Student: The target is a helix-turn-helix transcriptional regulator from the Burkholderia cepacia complex, or possibly one domain of it: MRTSVQSPPAKPAPLKLYRIAEVARMLGVCRATVYNLVRDDRLTLVKIGRRASGITAASVEALVTNRSVE

The starting minibinder is: QNSGLSPAEQRREARIVHRELERLLERMEEIIESEEMSPREKRRALRRIFRIVERIARKYRNNRRAMRVIRNYEGIIKMLYKMFEEAVAEEEQQ

Here is the predicted structure of the unmutated complex.
Amino acid sequence: MRTSVQSPPAKPAPLKLYRIAEVARMLGVCRATVYNLVRDDRLTLVKIGRRASGITAASVEALVTNRSVE
Amino acid sequence: QNSGLSPAEQRREARIVHRELERLLERMEEIIESEEMSPREKRRALRRIFRIVERIARKYRNNRRAMRVIRNYEGIIKMLYKMFEEAVAEEEQQ
């Protein structure tokens, strides 16, 4: 609606999320590298209910455009 | 037991280990995301993955390059396991 920059607790809206394998392909890296970027807070991994997780599209965009994600 | 591994042999072993651990990481994701397994079945399968990683660590313990790879993956799979248990706990609260 008014803002696309929602903090991680904003669970009601559908998010554009990528699977780990998709991000690995997009960035040209192995899965471990994607997870290391999550551990370093360069990518944001969120849970989708009890079974799935995804990387937020916003964090991928921020990484690719050389933005800091503090 | 060959404490005299050449740098080339150390690199070769590290590549083998890296490939093997990547497969285990993919398998871990499949287990966590399974719609056919109960949380108890998932725990059992995930603990088996940890034991496999432990065996890999013992096998390559004298190869510092391989061990650096192994420690990185250990950190990753521990993080994923923690997230899995948090998700299960949230579900059990209804």
């Amino acid at each position: 609606m008014r803002t696309s920059v929602q903090s991680p607790p904003a669970k009601p809206a559908p998010l554009k999320l990528y699977r780990i394998a998709e991000v690995a392909r997009m960035l040209g890296v192995c899965r471990a590298t994607v997870y290391n970027l999550v551990r370093d807070d360069r990518l944001t991994l969120v849970k989708i209910g009890r079974r799935a997780s995804g990387i937020t599209a916003a964090s991928v965009e921020a990484l690719v455009t050389n933005r800091s994600v503090e | 037991q060959n404490s005299g591994l050449s740098p080339a042999e150390q690199r070769r072993e590290a590549r083998i280990v890296h490939r093997e651990l990547e497969r285990l990481l993919e398998r871990m994701e499949e287990i966590i995301e399974s719609e056919e397994m109960s949380p108890r079945e998932k725990r059992r399968a995930l603990r088996r993955i940890f034991r496999i990683v432990e065996r890999i660590a013992r096998k390559y313990r004298n190869n510092r390059r391989a061990m650096r790879v192994i420690r990185n993956y250990e950190g990753i799979i521990k993080m994923l396991y923690k997230m899995f248990e948090e998700a299960v706990a949230e579900e059990e609260q209804q």

How does it sit on the target?

Tutor: All structures and outcomes here are model predictions, and experiments might disagree. On the binder's first helix, Glu22 hydrogen-bonds to the backbone of target Arg31 and Ala32, and Leu25 rests against both and Tyr35. Binder Glu26 and Glu29 form salt bridges with target Arg31. On the third helix, Ile76, Met79 and Leu80 gather around target Tyr35, while Glu90 and Glu91 pair with target Lys47 and Arg50, respectively.

Student: Is the p.Glu26Val+p.Glu33Phe variant predicted to bind worse than the start?

Tutor: Yes, far worse. Val26 still touches target Arg31 but cannot form a salt bridge. Phe33 settles against target Ser53, whereas the glutamate grazed Arg19, Arg51 and Ala52. Removing two acids beside so many arginines may be costly, though their effects cannot be separated.

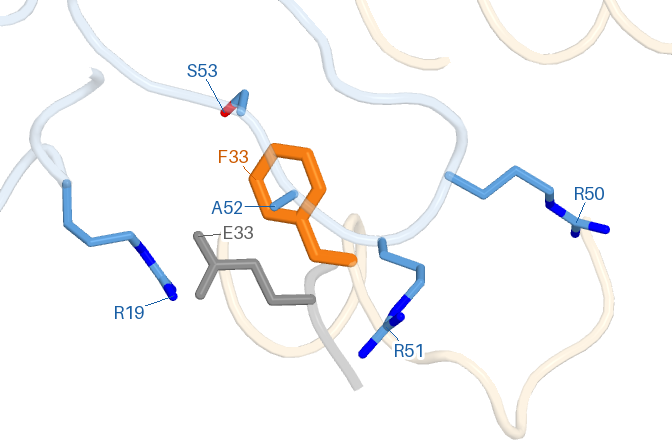
Binder p.Glu33Phe near target Arg19, Arg51 and Ser53, with the old side chain gray, the new one orange and target residues blue. In every panel, a dashed line is a polar contact in that particular model; the text counts only contacts that most of the models share.

Student: Suppose I say p.Lys42Trp+p.Tyr73His would impair recognition of the target. True?

Tutor: Not true; predicted recognition improves, making this the best design so far. His73 lies against target Ala32 as the tyrosine did. Lys42 only brushed target Arg51, and Trp42 finds no lasting contact. Binder Phe84 newly meets target Lys47, but the contacts at the replaced positions do not explain the gain.

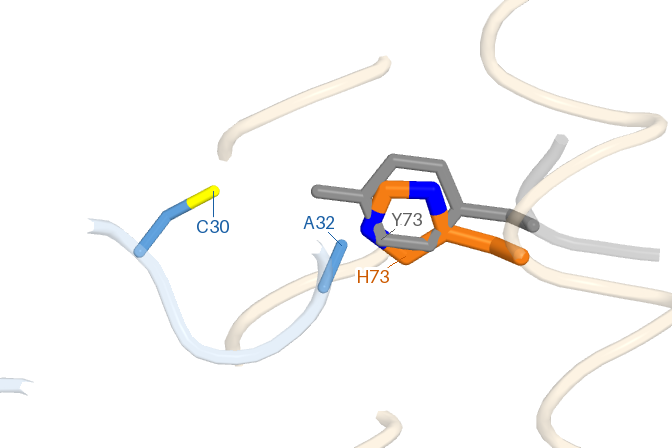
Binder p.Tyr73His beside target Cys30 and Ala32.

Student: Compared with the best design so far, does p.Glu26Ala+p.Glu35Asp+p.Ser38Ala improve binding?

Tutor: No, predicted binding is on a par, so these replacements are not kept. Ala26 still touches target Arg31, the shorter Asp35 hardly reaches target Arg51, and binder position 38 stays clear of the interface. The acid at binder position 26 seems dispensable.

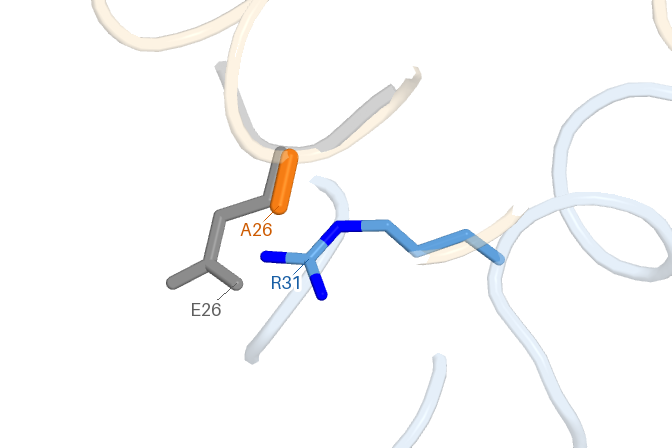
Binder p.Glu26Ala beside target Arg31.

Student: What is the binding outcome of p.Leu25Phe+p.Leu80Phe?

Tutor: A large predicted reduction, with no reliable placement of the binder. Both leucines lay against target Tyr35, and Leu25 also against Arg31 and Ala32. Phenylalanine is hydrophobic too, but two rigid rings may not fit where the leucines did.

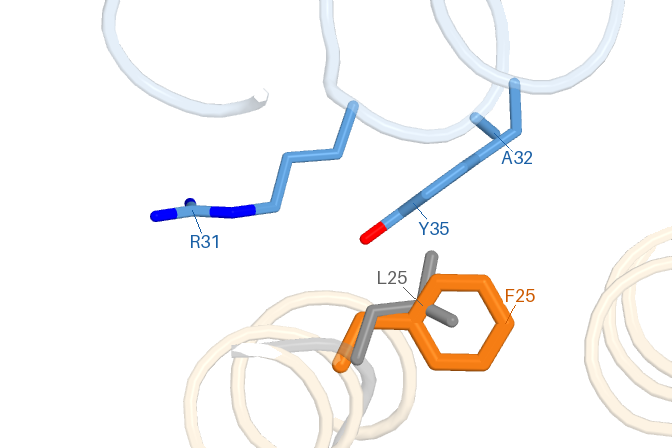
Binder p.Leu25Phe with target Arg31, Ala32 and Tyr35.

Student: Is p.Glu29Tyr+p.Glu33Asp+p.Met37Tyr worse at binding than the best design so far?

Tutor: Yes, it is predicted to be much worse, and its position on the target is uncertain. Glu29 paired with target Arg31 and hydrogen-bonded to Tyr35, while Glu33 paired with target Arg19. Met37 had no stable contact. Tyrosine lacks the charge and aspartate has less reach, so both salt bridges may be at risk.

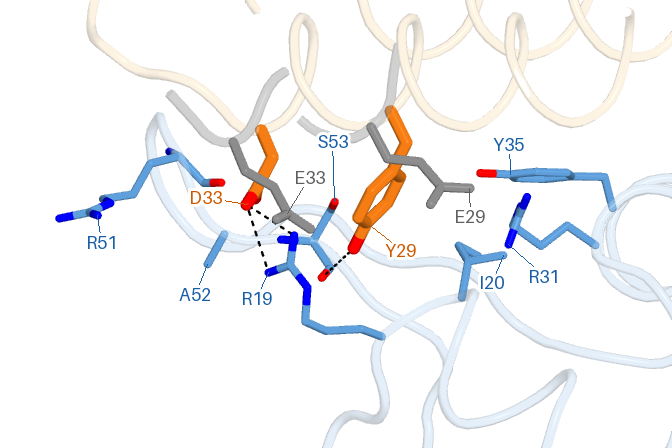
Binder p.Glu29Tyr+p.Glu33Asp near target Arg19, Arg31 and Tyr35.

Student: True or false: p.Glu26Gln+p.Met79Trp would impair recognition?

Tutor: False; recognition is expected to improve, and this becomes the best design so far, with Trp42 and His73 retained. Gln26 keeps the contact with target Arg31. Met79 touched target Tyr35 and Arg39, whereas Trp79 covers Val38 and Arg39. A broad ring plausibly suits a valine and an arginine's flat side, though either replacement could contribute. Binder Ile76 also gains contact with target Asn36.

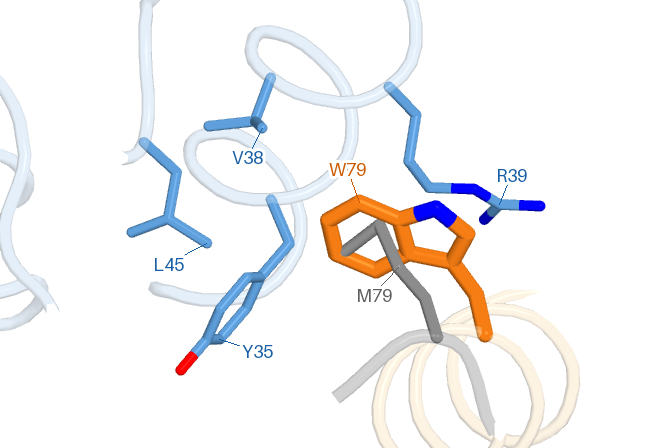
Binder p.Met79Trp with target Tyr35, Val38 and Arg39.

Student: Does p.Leu25Ser+p.Ile76Met improve on that design's binding?

Tutor: No, predicted binding declines sharply, and no dependable arrangement emerges. Leu25 and Ile76 both covered target Ala32 and Tyr35. Small, polar serine would leave part of that patch bare, and flexible methionine may fit less snugly than isoleucine.

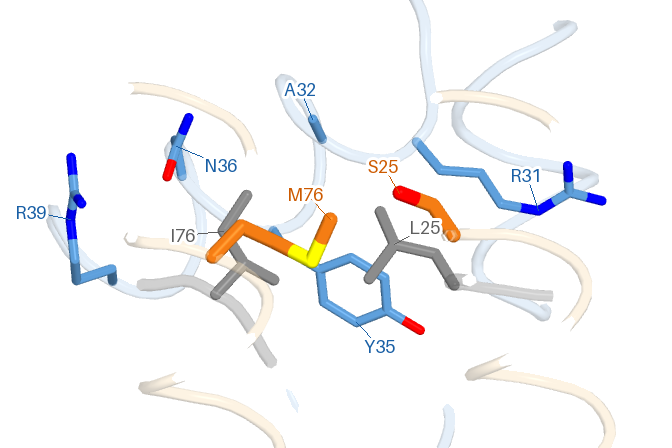
Binder p.Leu25Ser+p.Ile76Met around target Ala32 and Tyr35.

Student: What happens to binding with p.Glu22Arg+p.Glu35Phe?

Tutor: The model predicts a large reduction and cannot place the binder with confidence. Binder Glu35 had no persistent contact, but Glu22 bonded to the backbone of target Arg31 and Ala32. Exposed backbone NH groups near the start of a helix welcome an acid, so arginine is probably a poor match.

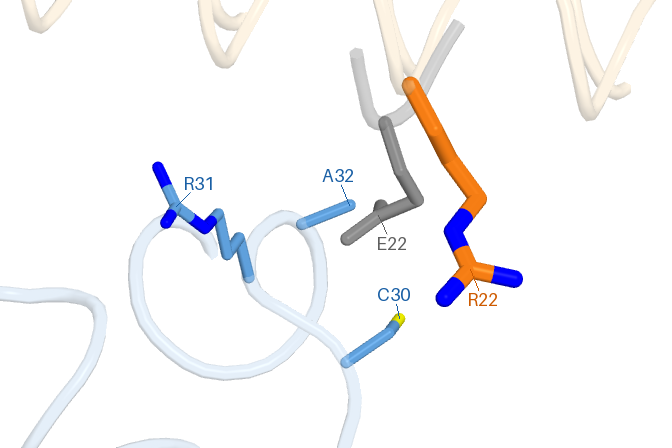
Binder p.Glu22Arg near target Cys30, Arg31 and Ala32.

Student: Is the p.Glu22Gln+p.Glu91Ile variant a worse binder than the best design so far?

Tutor: Yes, far worse in the prediction. Gln22 keeps the hydrogen bond to target Arg31's backbone but loses the one to Ala32. Ile91 touches target Arg50 without the glutamate's salt bridges to Arg50 and Arg51, and binder Phe84 and Ala87 lose contacts too. Both ends of the interface seem to loosen.

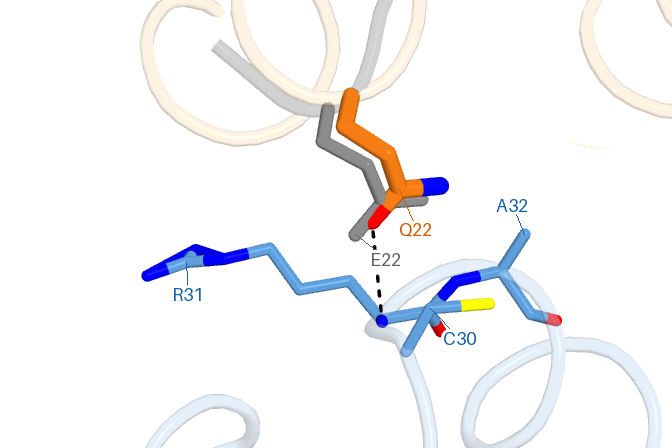
Binder p.Glu22Gln near target Cys30, Arg31 and Ala32.

Student: Would it be true to say p.Leu25Ala+p.Glu29Lys impairs recognition?

Tutor: True, predicted recognition is severely impaired, leaving no trustworthy model of the complex. Alanine offers little of Leu25's bulk against target Tyr35, and lysine puts a positive charge where Glu29 paired with target Arg31. Either could be enough.

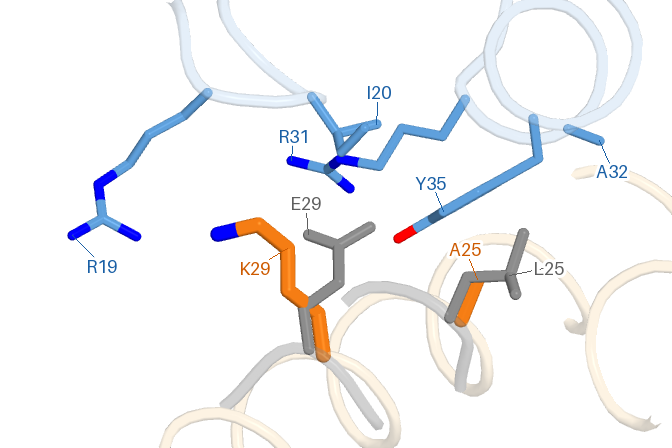
Binder p.Leu25Ala+p.Glu29Lys with target Arg31, Ala32 and Tyr35.

Student: Against the best design so far, is binding improved by p.Leu25Lys+p.Met37Lys+p.Phe84Asp?

Tutor: No, it is expected to decline steeply, and the placement is again doubtful. Leu25 sat beside target Arg31, Met37 made a backbone-mediated hydrogen bond with target Arg51, and Phe84 leaned on target Lys47. The variant trades three hydrophobic side chains for charges, and both new lysines may be repelled by those arginines.

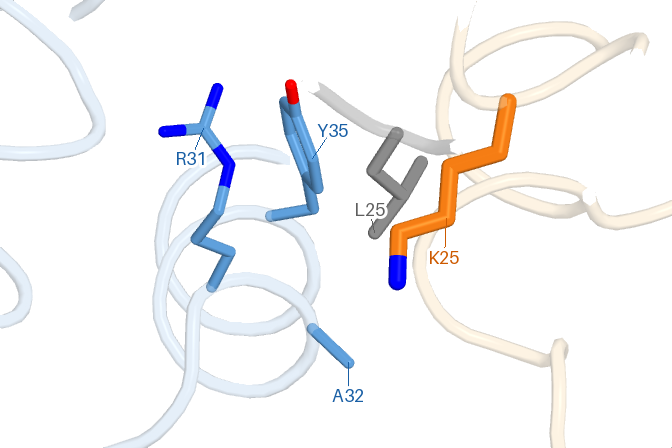
Binder p.Leu25Lys with target Arg31, Ala32 and Tyr35.

Student: What is the outcome for p.Gln26Tyr+p.Glu29Asn?

Tutor: A large reduction in predicted binding. Tyr26 touches target Arg31 as the glutamine did. Asn29 hydrogen-bonds to target Arg31 and Tyr35, but gives up the salt bridge and the packing against Ile20 and Tyr35. Glutamate's charge and length may both matter, although Tyr26 could share the blame.

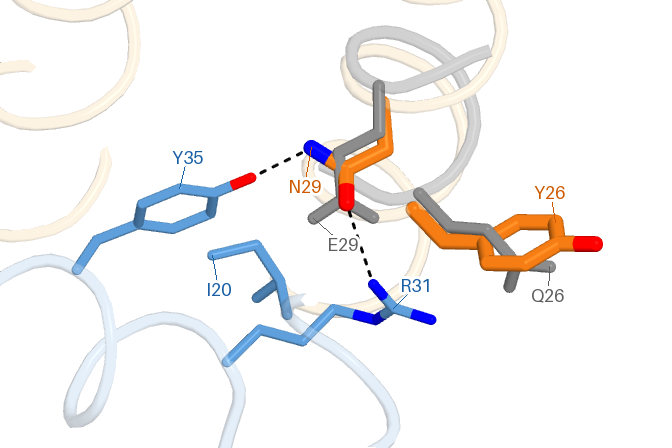
Binder p.Gln26Tyr+p.Glu29Asn near target Ile20, Arg31 and Tyr35.

Student: Does p.Ile77Met+p.Val88Glu+p.Glu91Tyr bind worse than the best design so far?

Tutor: No, it is predicted to bind better and takes over as the best design so far. Val88 scarcely reached target Arg51, but Glu88 forms salt bridges with both Arg50 and Arg51. Tyr91 gives up those same bridges while staying against target Arg50. Binder position 77 remains off the interface, and binder Met83 and Phe84 gain contacts with target Lys47 and Arg50, respectively. In effect, the acid moves one helical turn, perhaps to a better spot, with a ring beside it.

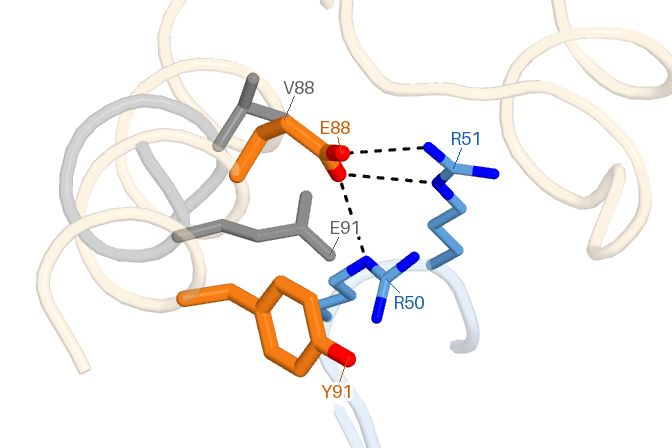
Binder p.Val88Glu+p.Glu91Tyr beside target Arg50 and Arg51.

Student: Take the claim that p.Ile32Met+p.Glu88Tyr would impair recognition. Is it true?

Tutor: True, the prediction is worse. Tyr88 lies against target Arg50 and hydrogen-bonds to it, but both salt bridges disappear. Binder position 32 shifts from grazing target Arg51 to grazing Arg50, and binder Met37 and Trp42 lose their contacts with Arg51. A neutral ring apparently cannot stand in for the acid, though Met32 may contribute.

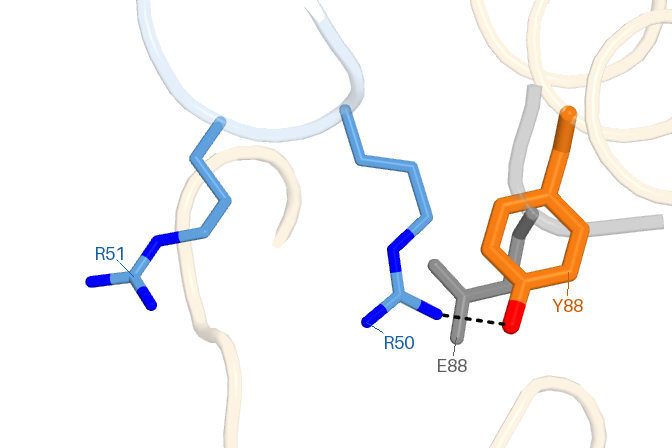
Binder p.Glu88Tyr beside target Arg50 and Arg51.

Student: Does p.Glu22His+p.Leu80Gly improve binding over the best design so far?

Tutor: No, computed binding falls a long way. His22 touches target Arg31 but makes neither of the glutamate's backbone hydrogen bonds. Gly80 loses the leucine's contact with target Tyr35, and glycine may also destabilize the binder's helix.

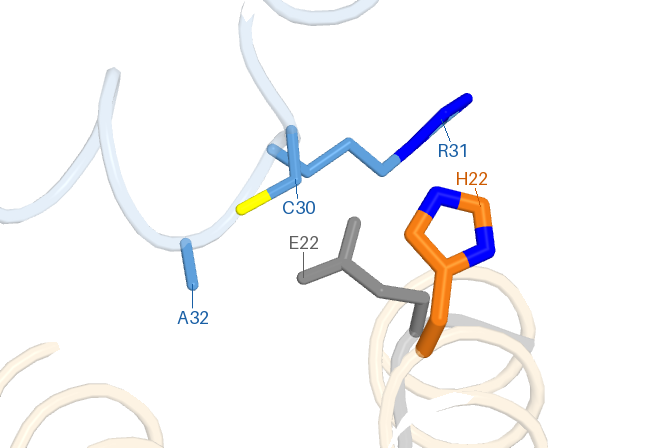
Binder p.Glu22His near target Cys30, Arg31 and Ala32.

Student: How does binding come out for p.Glu33Phe+p.Met83Glu?

Tutor: A large reduction is predicted. Phe33 meets target Arg51 in place of the salt bridge to Arg19. Glu83 gains a salt bridge with target Lys47, but loses the methionine's packing against Leu45 and Lys47. The new charge pair does not seem to repay those losses. Both variants containing Phe33 fare badly, though neither isolates it.

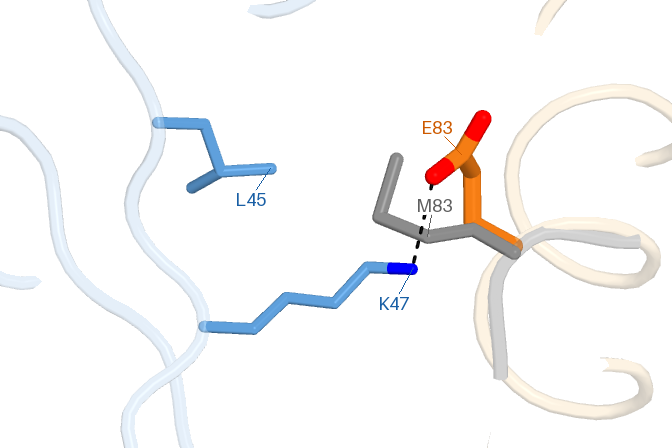
Binder p.Met83Glu beside target Leu45 and Lys47.

Student: Is p.Ile32Trp+p.Glu88Tyr worse at binding than the best design so far?

Tutor: Yes, the model makes it far worse. Trp32 reaches target Lys47, Tyr88 merely brushes target Arg51 with no salt bridges, and binder Phe84 comes away from target Lys47 and Arg50. The earlier Tyr88 variant differs only in having Met32 and suffers less, which suggests that tryptophan crowds this region.

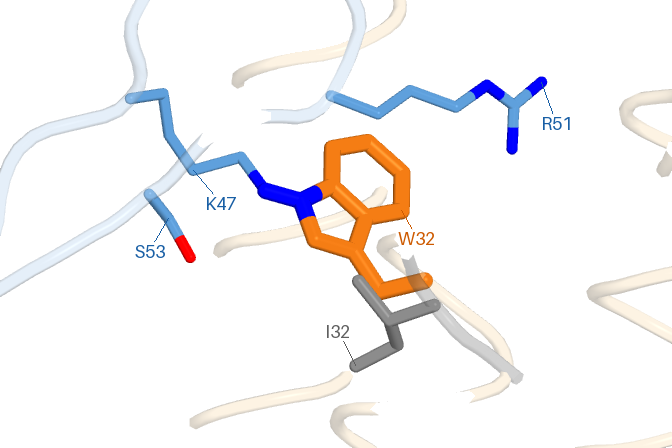
Binder p.Ile32Trp near target Lys47, Arg51 and Ser53.

Student: Would p.Glu29Val+p.Ile76Tyr+p.Trp79Leu impair recognition?

Tutor: Yes, severely according to the prediction, which yields no credible binding position. All three original residues touched target Tyr35. Valine cannot pair with target Arg31, tyrosine may be too large against target Ala32 and Asn36, and leucine would cover less of target Val38 and Arg39.

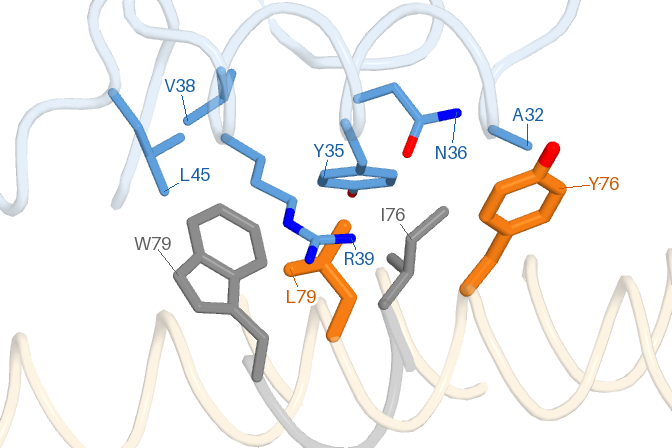
Binder p.Ile76Tyr+p.Trp79Leu with target Ala32, Tyr35, Asn36, Val38 and Arg39.

Student: Which design is best overall?

Tutor: The one carrying p.Glu26Gln+p.Lys42Trp+p.Tyr73His+p.Ile77Met+p.Met79Trp+p.Val88Glu+p.Glu91Tyr. It is predicted to bind far better than the start, with a confidently modelled interface.

Its sequence is: QNSGLSPAEQRREARIVHRELERLLQRMEEIIESEEMSPREWRRALRRIFRIVERIARKYRNNRRAMRVIRNHEGIMKWLYKMFEEAEAEYEQQ

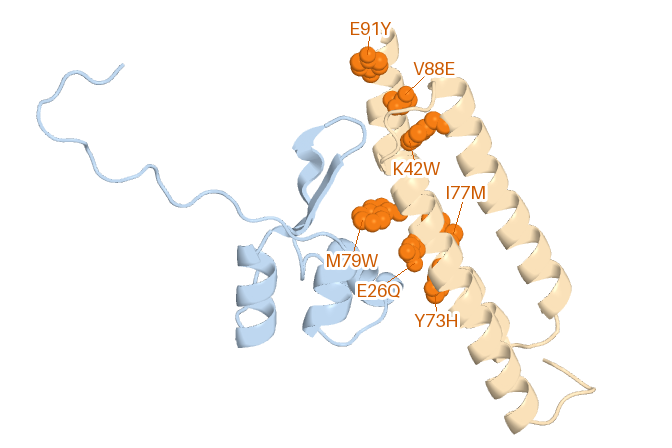
The whole final complex, with the target pale blue, the binder pale orange and side chains that differ from the start as orange spheres.

Student: So what does this target want from a binder?

Tutor: The predictions favor a fitted hydrophobic core bordered by well-placed acids, though every variant combines replacements, so individual roles are inferences. Around target Ala32 and Tyr35, they favor the medium-sized aliphatic side chains of binder Leu25, Ile76 and Leu80. Binder Trp79 extends that core over target Val38 and Arg39, while Met83, Phe84 and Tyr91 cover target Leu45, Lys47 and Arg50.

They also favor glutamates at binder position 22 for the backbone of target Arg31 and Ala32, at 29 for target Arg31 and Tyr35, at 33 for target Arg19, and at 88 for target Arg50 and Arg51. Binder position 26 can do without its charge, as can 91 when Glu88 is present.

The changes they disfavor are neutralizing or reversing those four glutamates, shrinking, enlarging or charging the aliphatic core, and putting tryptophan at binder position 32.